User: The target is thioredoxin, a small redox protein, and the binder is a nanobody, numbered sequentially rather than by an antibody scheme.

Target: MGATKQTTDATFEQDVLKNDKPVLVDFWAPWCGPCKAVAPILDEIAQQYDGIEVIKLNTDENPMTSAKYGITGIPTLNVYVNGEVVKTLVGALPKPKLVRELQDYLA

Starting binder: EVQLVESGGGLVQAGESLRLSCAASGSSFNFFLAGWYRQPPGKQREGVAAITSRGIAGYAESVKGRFAISKANAKNTVYLQMNSLRPEDTAVYYCKVLQDSSSYWGQGTQVTVSS

Predicted structure:
Amino acid sequence: MGATKQTTDATFEQDVLKNDKPVLVDFWAPWCGPCKAVAPILDEIAQQYDGIEVIKLNTDENPMTSAKYGITGIPTLNVYVNGEVVKTLVGALPKPKLVRELQDYLA
Amino acid sequence: EVQLVESGGGLVQAGESLRLSCAASGSSFNFFLAGWYRQPPGKQREGVAAITSRGIAGYAESVKGRFAISKANAKNTVYLQMNSLRPEDTAVYYCKVLQDSSSYWGQGTQVTVSS
């Protein structure tokens, strides 16, 4: 496991909604090429910025959470603060753009 | 645009079964995710079951082992089989489909379970 963590339908509340830090959730699936392309960028962000947790959720294995948060395509990145979605980014973005979009949450 | 029509609700006795259907019309039915939600009287809407386009199903703890979600792609339909119904399953049941960067909801179907 690199610098990112995984969550499931069963653990999402504890890992994400009850987390004291902002959480960037990566909604992904093994068949999704762009998801795999963004994964190392997310690992880098997790290593460089202590103010945010980066957590992955496999949409093929976790349909309840994916449906709850309106995931219509992947990759989708949601930022959770105090249990609420405060930002959503869809698609694989290059690191400079991703950091710029997330800057309010990176510390 | 996808239009969703739920059917199969009604009044039943505790312990009985119902099968809900969610039929799609309009655009082709090519969902990323589909699911069933319910709103019990005086309570917030809650997730019941969801299914991926690849057929992987998930359930709320309160319904595991009693409810089964399935799909029939050739019929553009998602089903919820509800067995061993209890009075606390009484709610308006809604179908939700996530497709084409949008969420679509049905109008809801009433399920009432009497003791």
């Amino acid at each position: 496991m690199g610098a990112t963590k995984q969550t499931t339908d069963a653990t999402f509340e504890q890992d994400v909604l009850k987390n004291d830090k902002p959480v960037l959730v990566d909604f992904w699936a093994p068949w999704c090429g762009p998801c795999k392309a963004v994964a190392p960028i997310l690992d880098e962000i997790a290593q460089q910025y202590d103010g945010i947790e980066v957590i992955k959720l496999n949409t093929d294995e976790n349909p309840m959470t994916s449906a709850k948060y309106g995931i219509t395509g992947i990759p989708t990145l949601n930022v959770y603060v105090n249990g609420e979605v405060v930002k959503t980014l869809v698609g694989a973005l290059p690191k400079p753009k991703l950091v710029r979009e997330l800057q309010d949450y990176l510390a | 645009e996808v239009q969703l029509v739920e059917s199969g609700g009604g009044l039943v006795q505790a312990g009985e079964s119902l099968r809900l259907s969610c039929a799609a019309s309009g655009s082709s039915f090519n969902f990323f995710l589909a699911g069933w939600y319910r709103q019990p009287p005086g309570k917030q809407r809650e997730g019941v079951a969801a299914i991926t386009s690849r057929g992987i199903a998930g359930y709320a703890e309160s319904v595991k082992g009693r409810f089964a979600i399935s799909k029939a792609n050739a019929k553009n339909t998602v089903y919820l089989q509800m067995n061993s119904l209890r009075p606390e399953d009484t709610a308006v049941y809604y179908c939700k489909v996530l497709q084409d960067s949008s969420s679509y909801w049905g109008q809801g179907t009433q399920v009432t379970v009497s003791s």

Where do they meet?

Expert: At a site formed by the target's helical P63, M64, S66 and A67 and its loop residues W31, T59 to E61 and G70 to I74. All structures and binding effects here are computed, not measured. Each round mutates the template, the best design so far. Residues belong to the binder unless marked as the target's.

User: Are A57->Y and K96->Q favourable for binding?

Expert: No, they are predicted to be unfavourable. Position 57 only grazes target P63 either way. In CDR3, glutamine loses lysine's hydrogen bond to the target's A67 backbone, a possible cause.

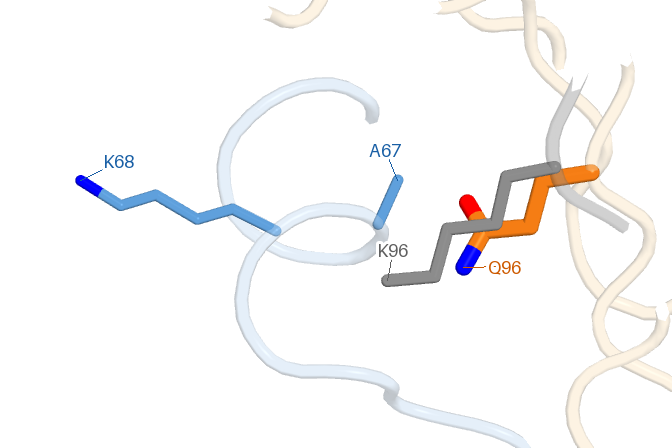
K96->Q near target A67 and K68, with the old side chain gray, the new one orange and target residues blue. Dashes in these pictures mark polar contacts in a single prediction; the text follows the consensus of the predictions, so the two can differ.

User: Say whether A50->G with S103->D raises binding.

Expert: It doesn't; predicted binding falls sharply, with no reliable pose. In CDR2, A50 rests on target P63 and M64, and glycine removes its methyl group. S103 has no steady contact, though the added charge could also matter.

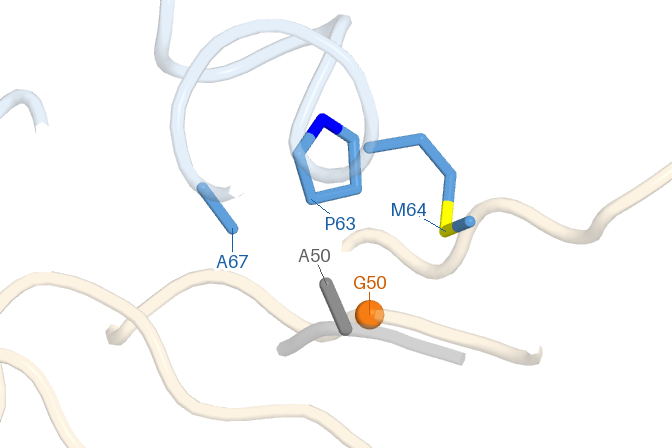
A50->G near target P63, M64 and A67.

User: Explain what T52->S and S102->R do.

Expert: They enhance predicted binding, and this becomes the template. Serine keeps threonine's contact with target D60 but leaves target P63, while position 102 still only brushes target T72. L98 gains contact with target I71, so the smaller serine may let the binder settle differently.

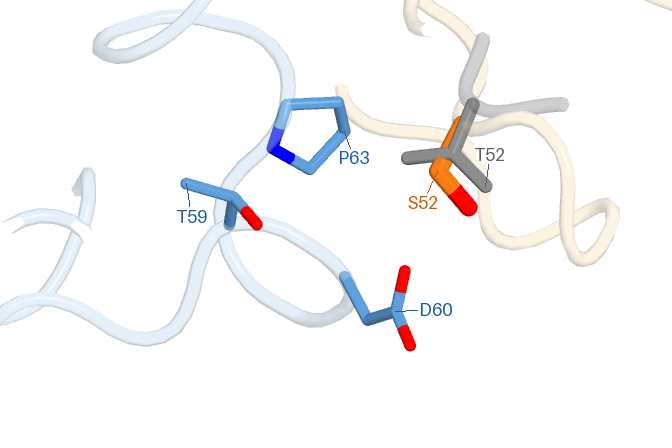
T52->S near target T59, D60 and P63.

User: Would you expect Y59->W and L98->I to loosen the hold?

Expert: No, the modelled hold is about the same, so the template stays. Position 59 remains marginal, beside target M64. Isoleucine keeps target T72 but gives up target A67, G70 and I71, and K96 loses its hydrogen bond. Those contacts may be dispensable.

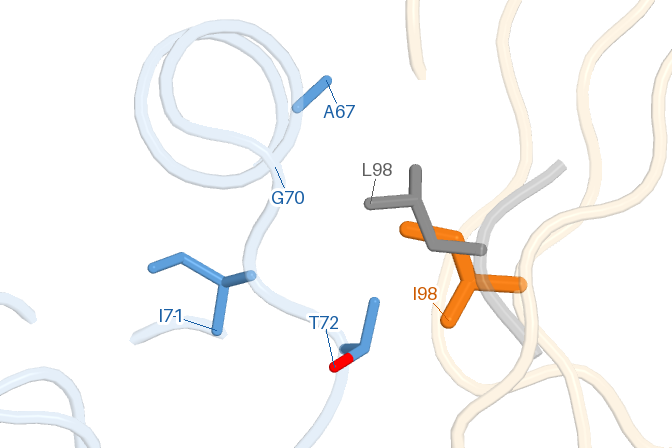
L98->I near target A67, G70, I71 and T72.

User: Is the F32->Y, R54->H variant worse than the template?

Expert: Yes, it is predicted to be far worse. In CDR1, tyrosine keeps phenylalanine's contacts and adds a hydrogen bond to target T59. Histidine touches target W31 and hydrogen-bonds to target D60, where arginine lay. The contacts don't explain the drop, though burying a hydroxyl or losing a positive charge could be costly.

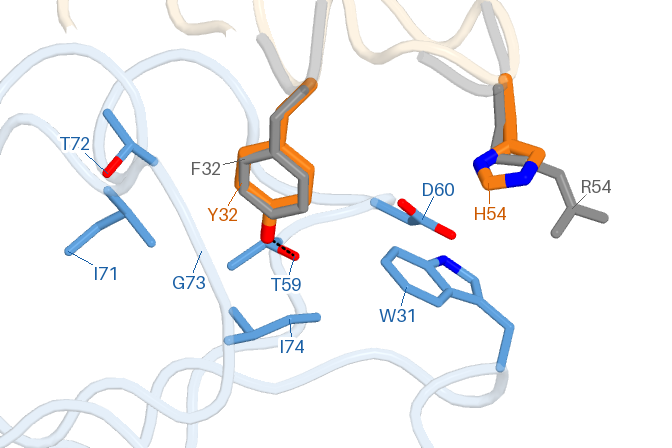
F32->Y and R54->H near target W31, T59, D60 and I71 to I74.

User: Characterise the effect of L98->S with S103->G.

Expert: Favourable: computed binding improves, giving a new template. Of leucine's contacts, serine keeps only target T72, and K96 loses its bond to target A67. Position 103 still skims target T72. No new contact explains the gain; perhaps CDR3 sits more easily with smaller residues.

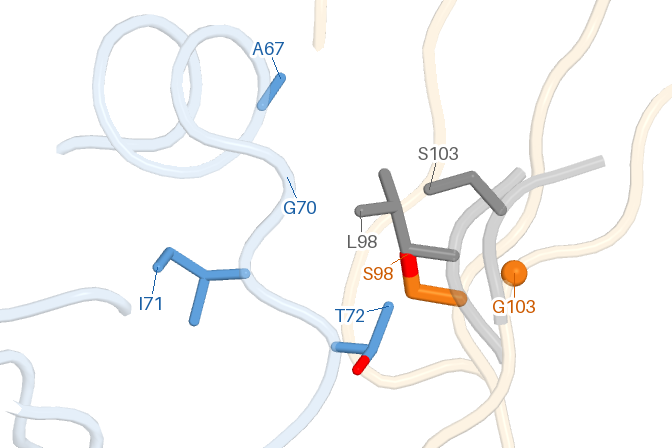
L98->S and S103->G near target A67 and G70 to T72.

User: Are L33->G, A57->T and G103->S favourable?

Expert: No, the prediction is strongly unfavourable. Glycine removes leucine's packing against target P63, S66 and A67, the likeliest cause, since positions 57 and 103 remain peripheral. S52 also lets go of target D60. New contacts by F32, R54 and K96 apparently don't compensate.

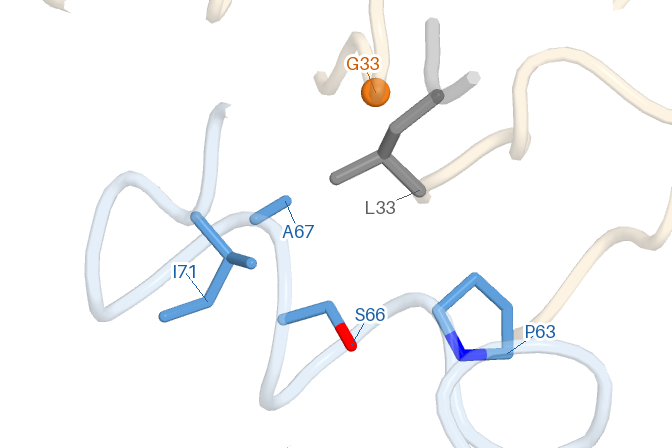
L33->G near target P63, S66, A67 and I71.

User: Do Y59->R, S98->E and R102->K raise binding?

Expert: They don't; they lower it greatly in the prediction. The contacts scarcely change: 98 lies against target T72, while 59 and 102 stay at the fringe. Glutamate may bring charge where water cannot easily reach, but that is an inference.

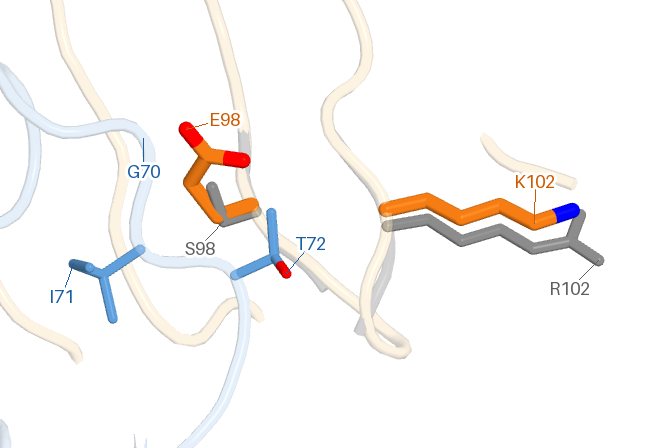
S98->E and R102->K near target G70, I71 and T72.

User: What do F32->L, Y59->D and S101->G do?

Expert: They enhance modelled binding and are carried forward. Leucine trades target T59 for target G73, keeping target W31, I71, T72 and I74. S101 hardly reached target T72, but glycine's backbone hydrogen-bonds to it, including backbone to backbone. S98 now bonds to the target's I71 backbone, and L33 shifts from target A67 to target I71. D59 remains marginal. Glycine may let CDR3 lie closer, though no mutation can be credited alone.

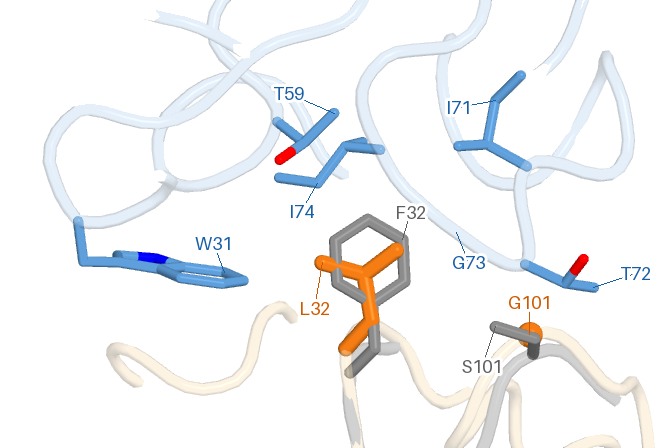
F32->L and S101->G near target W31, T59 and I71 to I74.

User: Would you expect L32->A, S53->E and R54->E to loosen the hold?

Expert: Yes, drastically in the prediction, which cannot place the binder reliably. Alanine probably falls short of the hydrophobic patch L32 covers. R54 forms a salt bridge with target D60, and S53 lies nearby, so glutamates there would be expected to repel that aspartate.

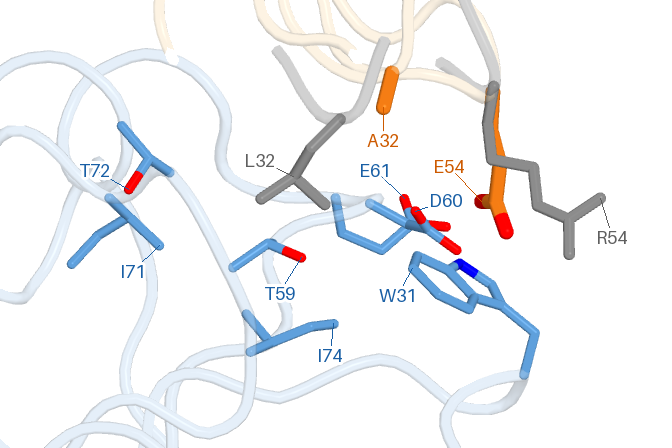
L32->A and R54->E, laid onto the earlier design's pose, near target W31, D60, I71 and I74.

User: Is the A50->L, S53->D variant worse than the template?

Expert: Yes, far worse as computed, and its placement is uncertain. Leucine may crowd target P63 and M64, where alanine fits, while aspartate brings like charge near target D60. Either could be responsible.

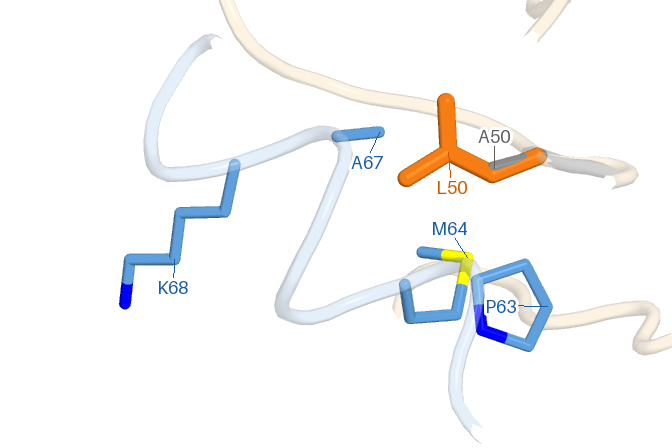
A50->L, laid onto the earlier design's pose, near target P63, M64 and A67.

User: Characterise I51->P with R54->K.

Expert: Very unfavourable: predicted binding suffers, and no dependable complex emerges. I51 hardly meets target P63, but proline could distort the backbone entering CDR2. Lysine keeps the charge, yet may not match arginine's pairing with target D60.

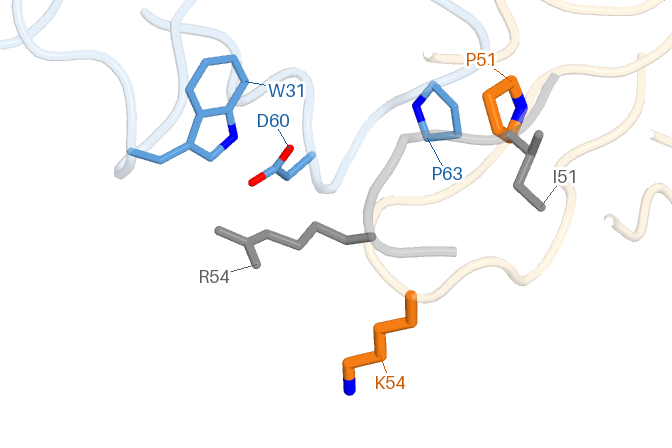
R54->K and I51->P, laid onto the earlier design's pose, near target W31, D60 and P63.

User: Are L32->P, L33->F and G101->L favourable?

Expert: No, they are modelled as highly unfavourable, without a trustworthy pose. Proline may bend CDR1 away from target W31, phenylalanine may overfill L33's space by target P63, S66 and I71, and leucine may disturb G101's bonding to target T72.

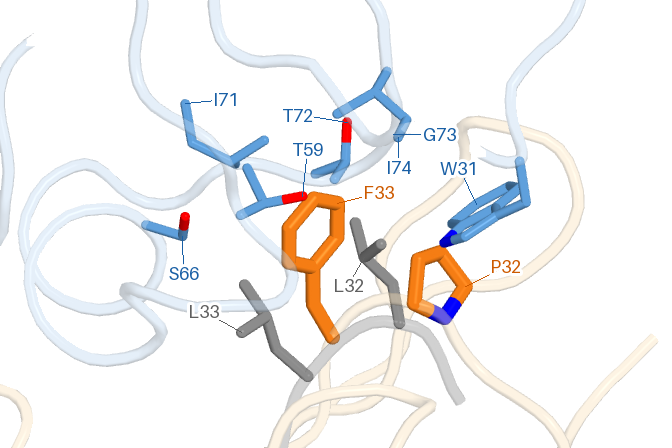
L33->F and L32->P near target W31, S66 and I71 to I74.

User: Say whether L33->R with G101->L raises binding.

Expert: It doesn't; predicted binding drops steeply. Arginine swaps leucine's packing for hydrogen bonds to the target's I71 and T72 backbone. L101 touches target G73 but loses glycine's bonds, and L32 leaves target I71 to G73. Although S53 and K96 also gain hydrogen bonds, these seem a poor substitute for a close fit.

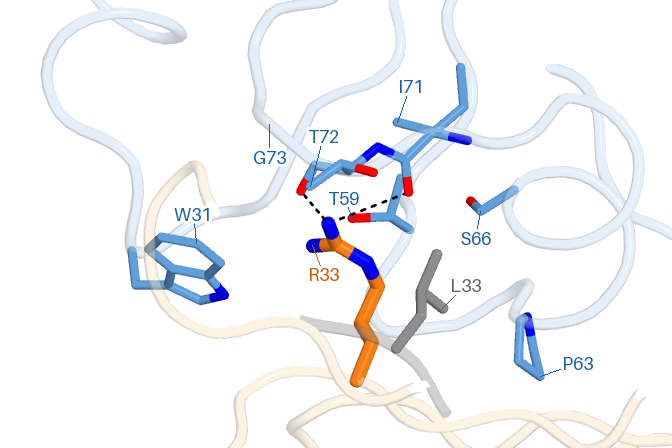
L33->R near target P63, S66, I71 and T72.

User: Explain what I56->L and G58->F do.

Expert: They severely impair computed binding, leaving the pose in doubt. I56 lies against target E61 and P63, and leucine branches differently. G58 skirts target P63 and M64, where a phenyl ring may have no room.

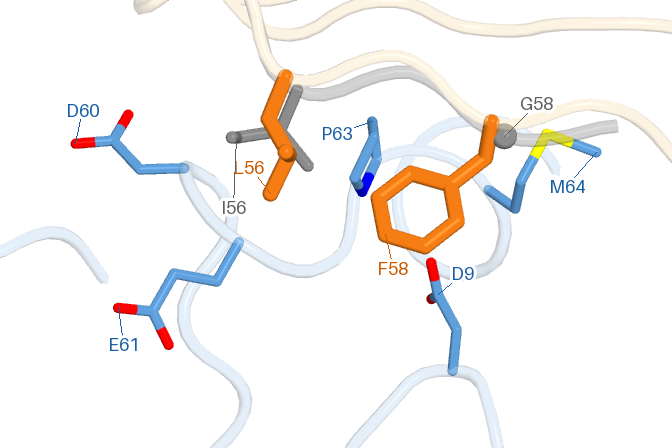
I56->L and G58->F near target E61, P63 and M64.

User: Would you expect G58->S and G101->S to loosen the hold?

Expert: Yes, it is predicted to loosen. S58 stays marginal, now also grazing target D9. S101 loses the backbone hydrogen bonds to target T72, suggesting that even a small side chain hinders that approach.

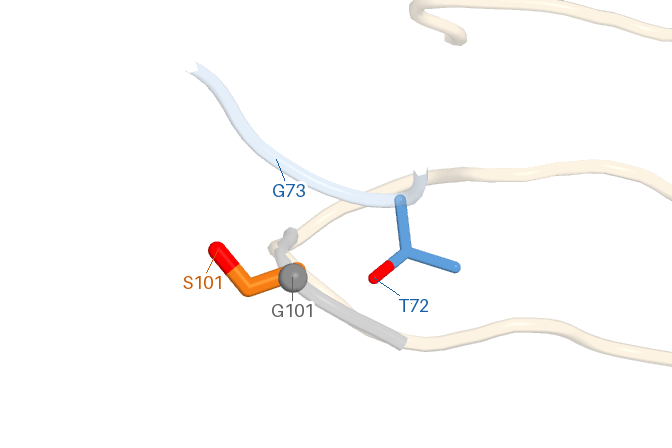
G101->S near target T72 and G73.

User: Is the A50->M, D59->L variant worse than the template?

Expert: Yes, the prediction is worse. Methionine keeps target P63 and M64 and adds target A67, while 59 stays peripheral. But L33 and S98 both lose their contact with target I71, so extra bulk may prop the binder away.

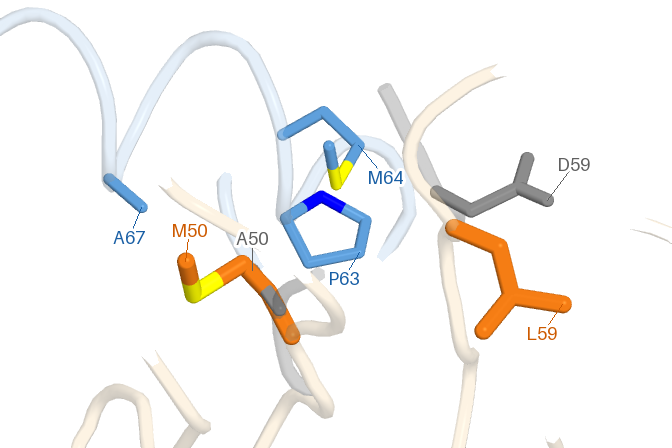
A50->M and D59->L near target P63, M64 and A67.

User: Characterise D59->W with S98->W.

Expert: Strongly unfavourable: modelled binding suffers, with no credible pose. Tryptophan at 59 accompanied no loss earlier, so suspicion falls on 98, where a large ring replaces the serine bonded to the target's I71 backbone.

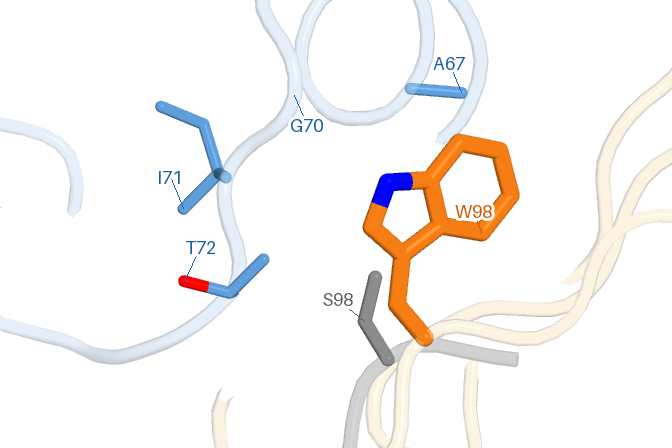
S98->W near target A67 and G70 to T72.

User: Are S52->T and S98->F favourable?

Expert: No, they are predicted to be unfavourable. Threonine keeps serine's hydrogen bond to the target's D60 backbone and regains target P63. Phenylalanine covers target A67, G70 and T72 but forfeits the bond to target I71, which L33 also leaves. The added bulk may again spoil the seating.

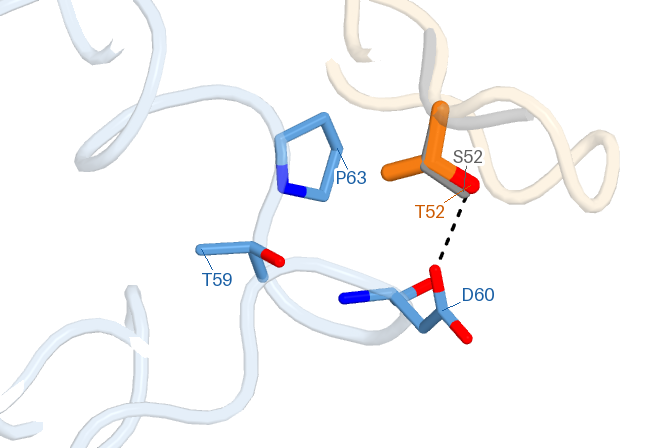
S52->T near target T59, D60 and P63.

User: Which design is best overall?

Expert: The template from round nine, carrying F32->L, T52->S, Y59->D, L98->S, S101->G, S102->R and S103->G. It is predicted to bind far better than the start, with a confidently modelled interface.

Final binder: EVQLVESGGGLVQAGESLRLSCAASGSSFNFLLAGWYRQPPGKQREGVAAISSRGIAGDAESVKGRFAISKANAKNTVYLQMNSLRPEDTAVYYCKVSQDGRGYWGQGTQVTVSS

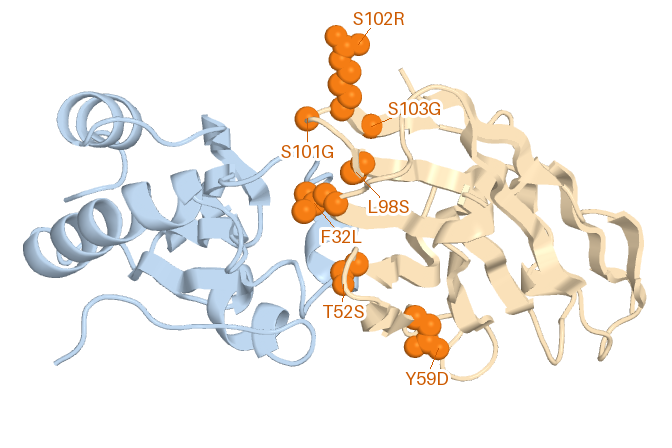
The final complex, with the target pale blue, the binder pale orange and side chains that differ from the start as orange spheres.

User: What does this target want from a binder?

Expert: The predictions favour a close fit over added bulk, though mutations always come in groups, so each preference is an inference. In CDR1, they favour leucine at 32, against target W31 and I71 to I74, and at 33, against target P63, S66 and I71.

In CDR2, they favour alanine at 50 over target P63 and M64, serine at 52 and arginine at 54 engaging target D60, and isoleucine at 56 against target E61 and P63. In CDR3, serine at 98 and glycine at 101 hydrogen-bond to target I71 and T72, while framework Y37 bonds to the target's A67 backbone.

They disfavour acidic residues near target D60, prolines at 32 or 51, stripping side chains from 33 or 50, and enlarging 50, 58, 98 or 101.